User: One strand of RraB, the ribonuclease E inhibitor, carries a tryptophan between a serine and a glycine, and a nanobody's CDR3 loop lies against it. I'd like to learn what that site wants from a binder, one edit at a time.
Target, RraB: MQDTWPSDADGDVFRRLASDDFDFSMSHSIDFNVDFDSWPPSPDLVTVLKNQYPKLRVFEPRDGYRGYIQFVVDAKLTYELVMFVQSEVSALVRSYGGICESWGVMNK
Starting nanobody: QVQLQESGGGLVQAGGSLRLSCAASGSTSTINFMGWYRQAPGKEREQVAGIFRSGRTYYADSVKGRFTISRDNDTVYLQMNSLKPEDTAVYYCAARDKNGGVNYEEYAYWGQGTQVTVSS

Predicted structure:
């Protein structure tokens, strides 16, 4: 029950990281990705996101791949954090055709 | 760690229909997106359609209203209706891991491709 992650896709990522000896006690740069149903996103949205998440990059469509926005949160990685950020950002971007449903960390 | 197996390609007359399937196997619990790309001879590869684990879908403008993507567990289907000769291409299944890291594109998995040929 303690430190047990829920049986969902995000929980499975945490279990995978744990099996790879990820150090949850340290702060990490956590990348969150925002995908859109059409490109480009509103400049107003980009401004709002950058105000809340200053470490933000816009990745333009290229070589057949969709564009997306990526922002970074420097924190200890917890299930509660990634679920909170995905939920809050998804709510913010929904009216602009966006969704935040993936994230990543570099190991070491 | 993830293998993708496509099926359903073939030869069809213009105006006809085909249904492509892509079954994912291996460490699939963290896959958050599956989709279809296509590449015609002499052209660049393009994204055709995709579906997120949430159920949200994406379609290229060139296929909207004619193609429908759907998902049943770890299998994704592309129903292609009203096919045109310009839809002729090799169709590739692709998937992305939820933990995409710094370079979101680099964690894609690809199938071997299935040929779709639409004759007039």
């Amino acid at each position: 029950m303690q430190d047990t992650w829920p049986s969902d896709a995000d929980g499975d990522v945490f279990r995978r990281l744990a099996s790879d000896d990820f150090d949850f006690s340290m702060s990490h740069s956590i990348d969150f990705n925002v995908d859109f149903d059409s490109w480009p996103p509103s400049p107003d949205l980009v401004t709002v996101l950058k105000n809340q998440y200053p470490k933000l990059r816009v990745f333009e469509p290229r070589d057949g791949y969709r564009g997306y926005i990526q922002f970074v949160v420097d924190a200890k990685l917890t299930y509660e954090l990634v679920m909170f950020v995905q939920s809050e950002v998804s709510a913010l971007v929904r009216s602009y055709g966006g969704i935040c449903e993936s994230w990543g960390v570099m190991n070491k | 760690q993830v293998q993708l197996q496509e099926s359903g390609g073939g030869l069809v007359q213009a105006g006809g229909s085909l249904r492509l399937s892509c079954a994912a196997s291996g460490s699939t619990s963290t896959i958050n997106f599956m989709g279809w790309y296509r590449q015609a001879p002499g052209k660049e590869r393009e994204q055709v359609a995709g579906i997120f684990r949430s159920g949200r879908t994406y379609y290229a403008d060139s296929v909207k209203g004619r193609f429908t993507i759907s998902r049943d567990n770890d299998t994704v289907y592309l129903q292609m209706n009203s096919l045109k000769p310009e839809d002729t291409a090799v169709y590739y299944c692709a998937a992305r891991d939820k933990n995409g890291g710094v370079n979101y594109e680099e964690y894609a998995y690809w199938g071997q491709g299935t040929q779709v040929t639409v004759s007039s």

Model: That tryptophan is W103. Around it the target offers acids (D10, D12, D35, E101), arginines (R16, R66) and a few nonpolar side chains such as V13 and L17. The structures are modelled, and the changes in binding come from a computational model judging those predicted interfaces, not from measurement. Each edit is tried on the running best, which at first is the starting nanobody.

User: Start in CDR3. Hypothetically, would G100S make this binder worse at binding RraB, or better?

Model: Neither; G100S is predicted to leave binding about the same, so the running best stays put. G100 shares a backbone-to-backbone H-bond with the target's W103. S100 keeps no steady contact, and the neighbouring backbone H-bonds from G101 to Q70 and V102 to D31 go too. The contacts don't explain why those losses cost so little.

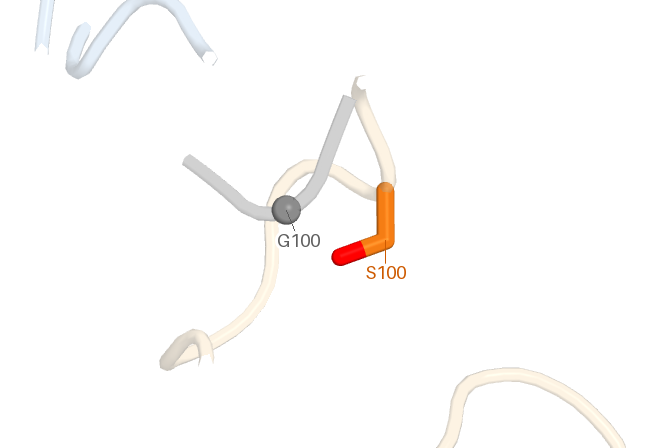
Close-up of G100S, with the old side chain in gray and the new one in orange; target residues would be blue, but none is close enough to be drawn. Here and below, any dashes link polar atoms that lie close in one sampled model; the text goes by what most predictions agree on, which may be fewer bonds.

User: Evaluate N99L with E105L, both in CDR3: better binder, worse binder, or equivalent?

Model: A worse binder, by prediction, so neither edit is kept. In the running best, N99 packs against V13 on a target helix, while E105 forms a salt bridge with R62 and also meets Y65 and Y68. The model can't place either leucine reliably. Leucine has no charge to offer R62, which may contribute, but the step doesn't separate the two edits.

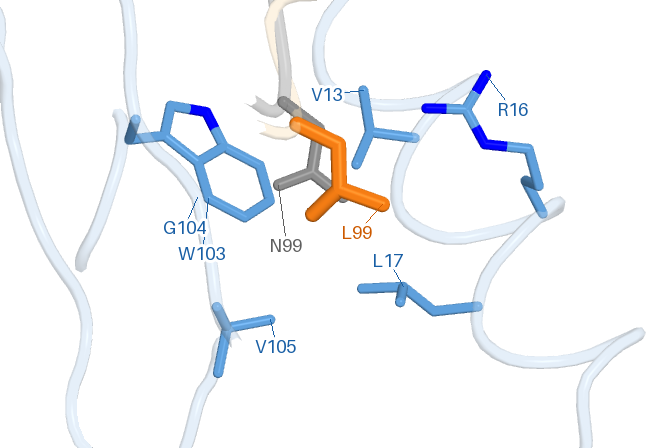
Close-up of N99L near the target's V13, L17, W103 and V105.

User: Now CDR1. Relative to the running best, would T30P plus N32S be expected to raise or lower predicted binding?

Model: Lower it, most likely, and the running best is unchanged. T30 rests on D12 and V13 and H-bonds to R16; N32 only grazes E101 and S102. The new side chains have no dependable modelled position. Proline's side chain can't H-bond to R16 as threonine's does, a possible reason, though N32S came along with it.

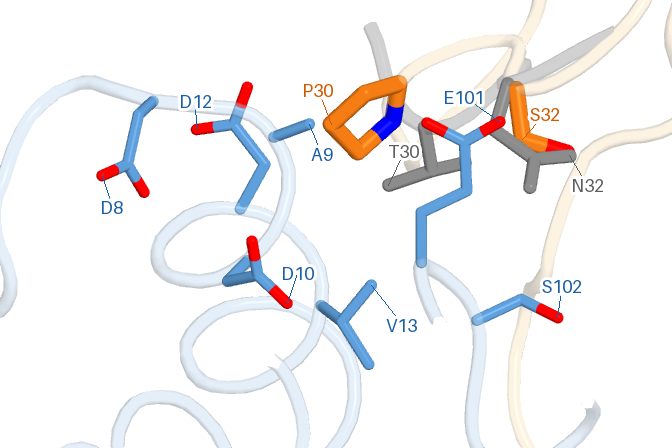
Close-up of T30P and N32S laid onto the earlier design's pose, with the target's D12, V13, E101 and S102.

User: Back in CDR3, would D97Q with Y104Q hypothetically make the binder worse or better?

Model: Worse, according to the predictions; both edits are dropped. D97 has a salt bridge with R16. Y104 packs on N33, D35 and Y68 and H-bonds to D35. The predicted pose of the pair is too uncertain to read new contacts from. Glutamine is uncharged, so it can't replace the salt bridge to R16, but the blame can't be divided.

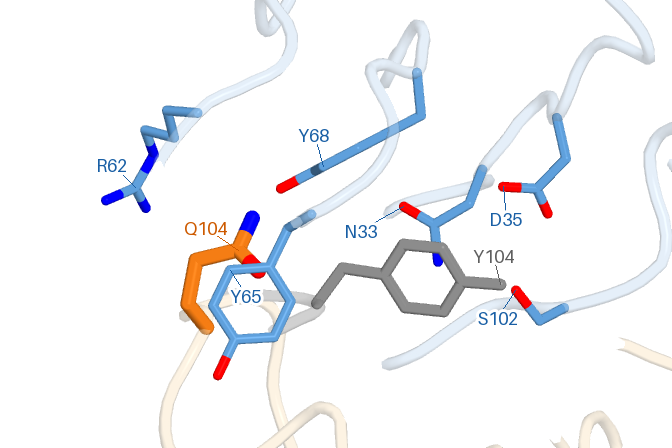
Close-up of Y104Q laid onto the earlier design's pose, with the target's N33, D35, Y65 and Y68.

User: Evaluate S29Y in CDR1 together with K98S in CDR3: better, worse, or equivalent?

Model: Worse binder, as modelled, so the running best holds. S29 has one H-bond, to D12. K98 does far more: a salt bridge with D10, H-bonds to Q86 and the backbone of E101, packing on A9, D10 and S102, and a backbone pairing with W103. No trustworthy placement emerges for the replacements. Serine has no charge for D10, which probably hurts, though S29Y may matter as well.

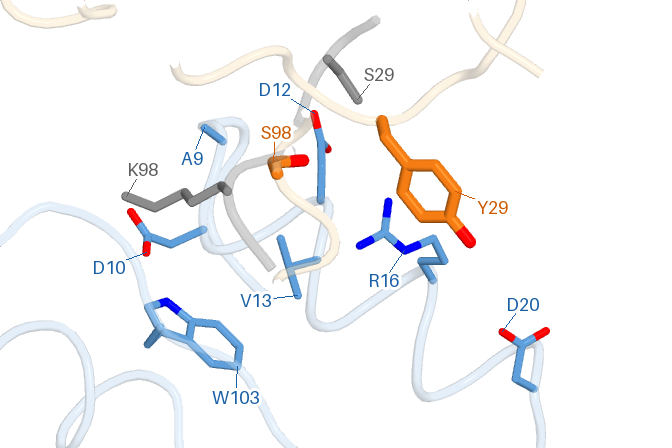
Close-up of S29Y and K98S laid onto the earlier design's pose, with the target's D10, D12, V13 and W103.

User: Relative to the running best, would N99Y alone be expected to raise or lower predicted binding?

Model: Raise it, most likely, and by a large margin. N99Y is carried forward. N99 touched only V13; Y99 packs on V13, L17, W103 and G104, and its side chain H-bonds to the backbone of V105. K98 also gains packing on V13, while F52 loses E101. The likely reason is that a large aromatic side chain covers this mostly nonpolar patch better than a small polar one.

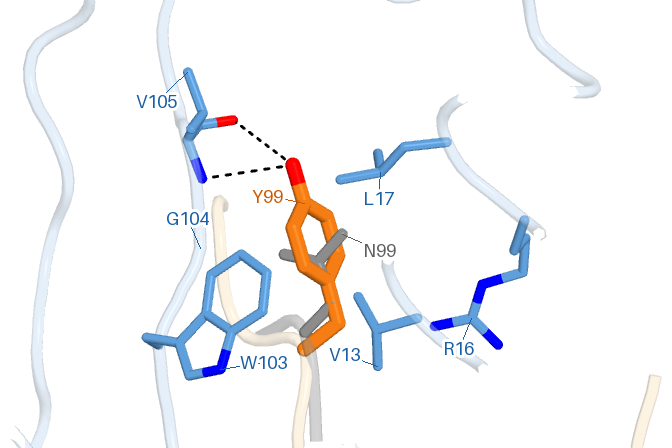
Close-up of N99Y with the target's V13, L17, W103, G104 and V105.

User: With Y99 in place, would Y99F plus Y104L hypothetically make the binder worse or better?

Model: Worse, the model expects; Y99 and Y104 both stay. F99 keeps the packing and adds V105, but gives up the H-bond to that residue's backbone. L104 packs on N33 and Y68 and loses Y104's H-bond to D35. Nearby, F33 gains packing on R66 while Q47 and Y58 lose theirs. Both edits remove a polar group, a plausible cause, but this step can't say which one matters.

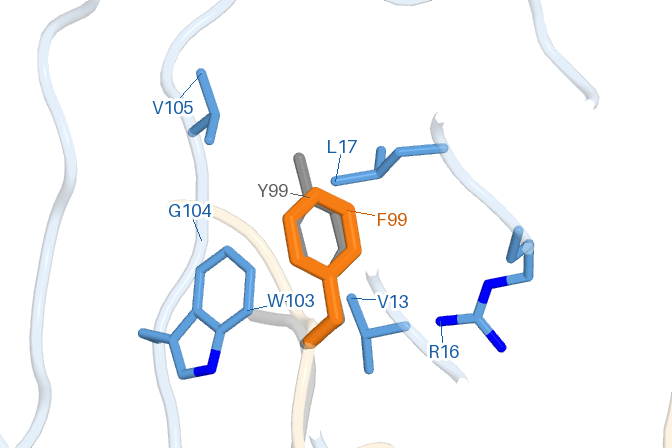
Close-up of Y99F with the target's V13, L17, W103, G104 and V105.

User: Evaluate F52Y in CDR2 with Y104R in CDR3: better binder, worse binder, or equivalent?

Model: A much better binder, by prediction, and both edits join the running best. F52 only packed on D35; Y52 H-bonds to D35 and R66 and packs on I99 and E101. At 104, an H-bond to D35 becomes a salt bridge, with packing on Y68 retained. Q47 gains an H-bond to R66, and K98 loses A9. Matching positive charge to an acid probably helps, as may the new hydroxyl at 52, but the gain belongs to the pair.

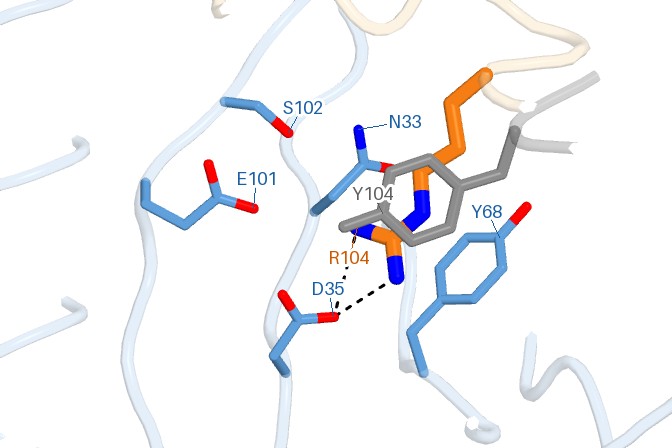
Close-up of Y104R with the target's N33, D35, Y68 and E101.

User: Relative to this running best, would R96H in CDR3 be expected to raise or lower predicted binding?

Model: Lower it, most likely, and severely, so R96 remains. R96 forms salt bridges with D35 and E101, despite sitting near the like-charged R66. H96 finds no steady contact, and Y52 loses its H-bond to D35, though K98 regains A9. Histidine is shorter and mostly uncharged near neutral pH, which probably explains the lost salt bridges.

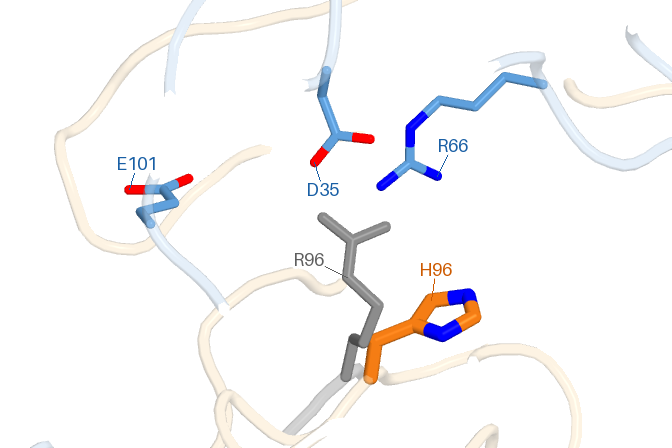
Close-up of R96H with the target's D35, R66 and E101.

User: Would Y52N with R104Y hypothetically make the binder worse or better?

Model: Worse, on the computed ranking, and Y52 and R104 are retained. N52 contacts only E101, losing D35, R66 and I99. Y104 again packs on N33, D35 and Y68 and H-bonds to D35, but without a salt bridge. K98 gains A9 and Y37 loses Y65. Asparagine's smaller side chain and tyrosine's missing charge could each contribute; they weren't tested apart.

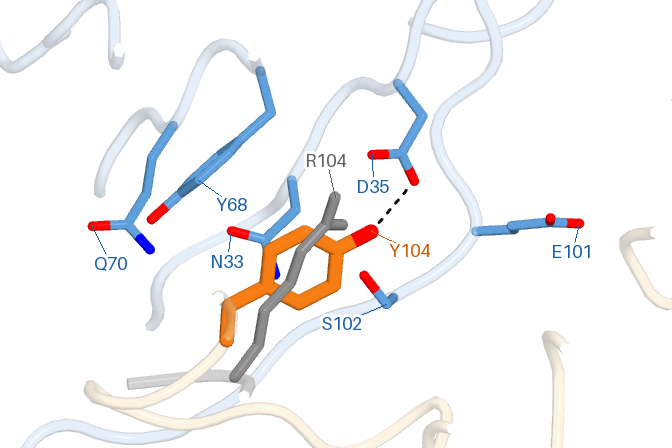
Close-up of R104Y with the target's N33, D35, Y68 and E101.

User: Evaluate Y99F by itself: better, worse, or equivalent?

Model: Equivalent, as far as the model can tell, so Y99 simply stays. F99 again trades the H-bond to V105's backbone for packing on V105, and keeps V13, L17, W103 and G104. K98 swaps V13 for A9. It seems the aromatic ring matters more here than the hydroxyl. That points towards Y104L in the earlier pair, though the background has since changed.

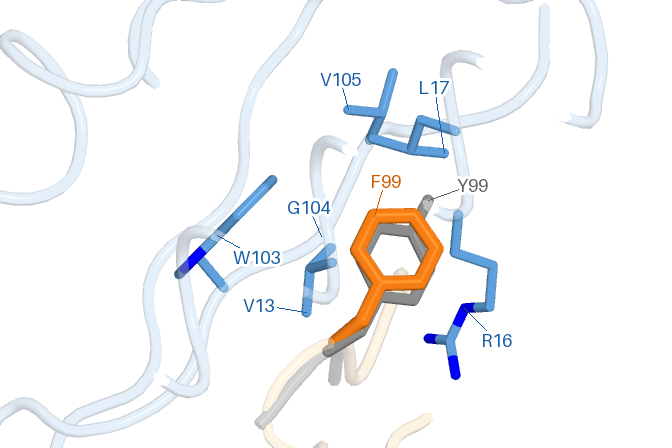
Close-up of Y99F, tried alone, with the target's V13, L17, W103, G104 and V105.

User: In CDR2, would Y58S be expected to raise or lower predicted binding relative to the running best?

Model: Lower it, most likely; Y58 is kept. Y58 packs on D37 and R66, whereas S58 hardly reaches them. Y52 also loses its H-bond to R66 and its packing on E101, and Y37 loses Y65. New contacts from N32 to E101, K98 to A9 and G101's backbone to Q70 don't appear to compensate. Serine is probably too small to fill tyrosine's place.

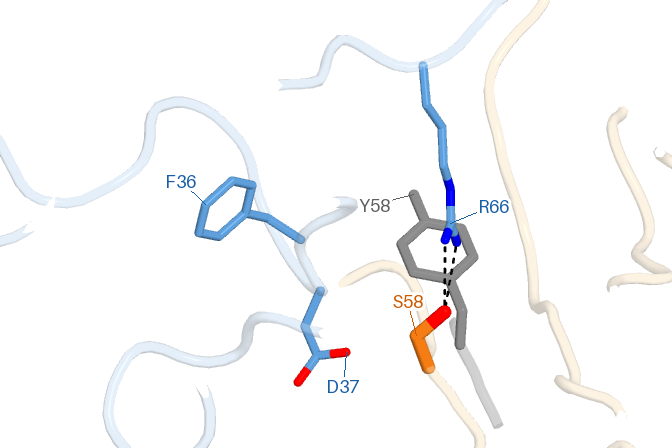
Close-up of Y58S with the target's D37 and R66.

User: Would T30I in CDR1 plus K98R in CDR3 hypothetically make the binder worse or better?

Model: Much worse, in the model's estimate, and neither edit is adopted. T30 H-bonds to R16 and packs on D12 and V13. K98 holds its salt bridge with D10 and H-bonds to Q86 and E101's backbone. The variant's contacts can't be read with any confidence. Isoleucine can't H-bond through its side chain, and arginine is bulkier than lysine; either could be at fault.

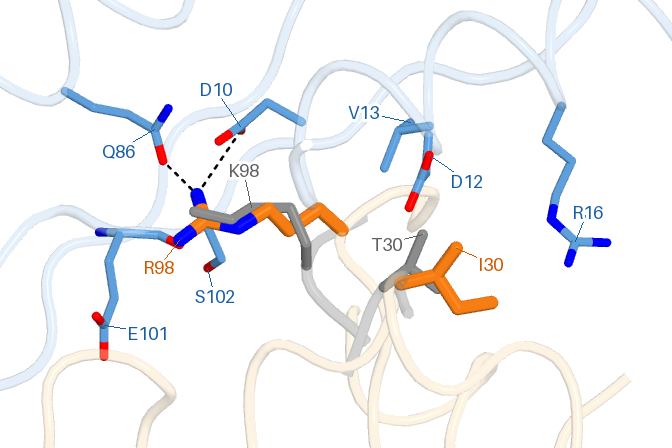
Close-up of T30I and K98R with the target's D10, D12, R16 and Q86.

User: Evaluate K98R with R104I, both in CDR3: better, worse, or equivalent?

Model: A much worse binder, by prediction, so K98 and R104 stay. Once more the new side chains have no reliable placement. Isoleucine can't keep R104's salt bridge with D35, a likely cost. K98R has now appeared in two steep predicted drops, which is suspicious but not proof, since it had a different partner each time.

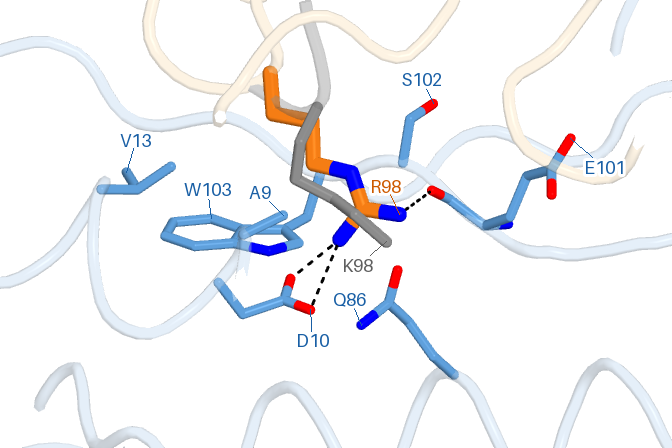
Close-up of K98R with the target's D10, V13, Q86, E101 and W103.

User: Relative to the running best, would G101S plus E105I in CDR3 be expected to raise or lower predicted binding?

Model: Neither; it would likely leave binding about unchanged, so the edits aren't carried on. G101 merely skims the target, while S101 H-bonds to D31. E105 and I105 both pack on Y65, and K98 gains A9. By this point E105 no longer has its salt bridge with R62, which may be why losing the charge costs little.

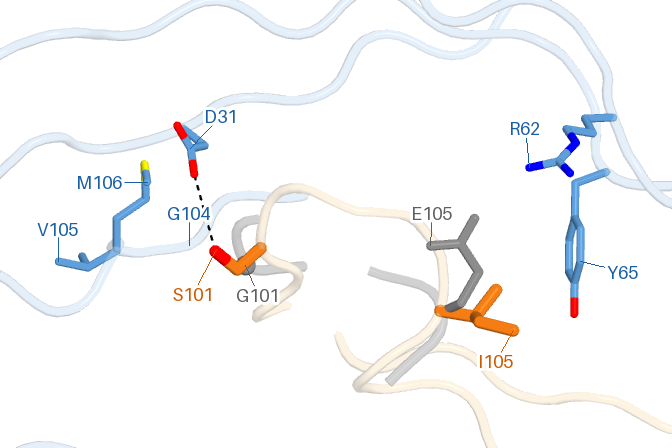
Close-up of G101S and E105I with the target's D31, Y65, G104 and V105.

User: Would Y99V hypothetically make the binder worse or better?

Model: Much worse, the predictions say, and Y99 stays. Y99 packs on V13, L17, W103 and G104 and H-bonds to V105's backbone; the model finds no dependable position for V99. Valine is nonpolar but small and has no ring, so it probably can't cover the same patch.

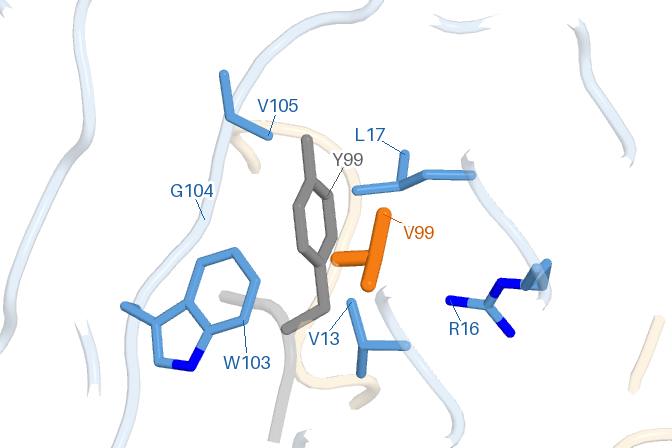
Close-up of Y99V with the target's V13, L17, W103, G104 and V105.

User: Evaluate G101A with V102F, again in CDR3: better binder, worse binder, or equivalent?

Model: A better binder, as predicted, and both edits are carried forward. A101 packs on G104 and V105, which G101 only skimmed. V102 packed on M106; F102 packs on M106 and R57, and its backbone H-bonds to D31 and Q70. Added nonpolar surface is a likely reason, but the two contributions aren't separated.

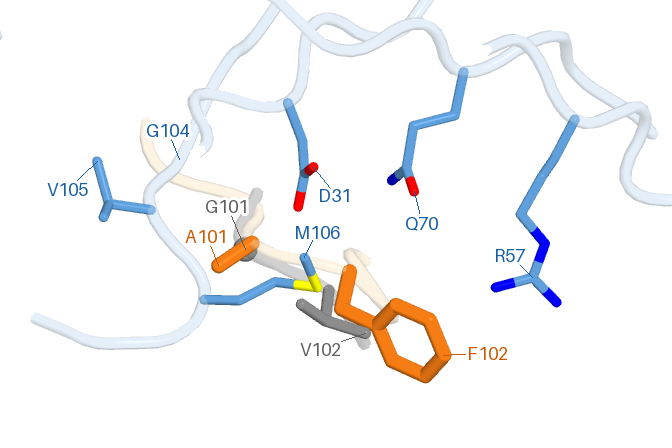
Close-up of G101A and V102F with the target's D31, R57, Q70, V105 and M106.

User: So which design ends up best overall?

Model: This last one, with F52Y, N99Y, G101A, V102F and Y104R. It is predicted to bind far better than the starting nanobody, though whether it really binds is unknown.
Final design: QVQLQESGGGLVQAGGSLRLSCAASGSTSTINFMGWYRQAPGKEREQVAGIYRSGRTYYADSVKGRFTISRDNDTVYLQMNSLKPEDTAVYYCAARDKYGAFNREEYAYWGQGTQVTVSS

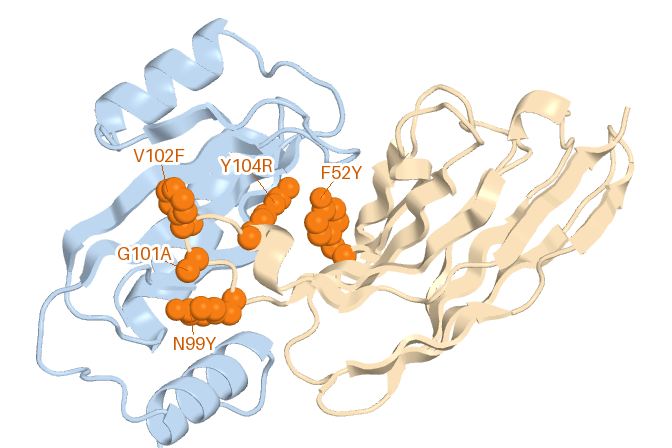
The whole final complex, target in pale blue and binder in pale orange, with the side chains that differ from the start as orange spheres.

User: What does this target want from a binder, then?

Model: The predictions favor a large aromatic at 99, over V13, L17 and W103. Y and F serve about equally there, V fails badly, and L did poorly alongside another edit. They favor R at 96, facing D35 and E101, where H is a poor substitute, and Y at 58 against D37 and R66, where S is too small.

Other preferences are less certain because the edits came in pairs. K98 looks valuable beside D10, and every pair that replaced it, with S or R, did worse. R104 suits D35, and Y52 suits the mix of D35, R66 and E101. T30 and D97, both near R16, seem worth keeping. A101 and F102 helped together.

Position 100 tolerates S, and 105 accepts I in the improved design. Above all, the predictions favor avoiding small side chains where an aromatic covers the surface, and not giving up positive charge opposite D35 and E101.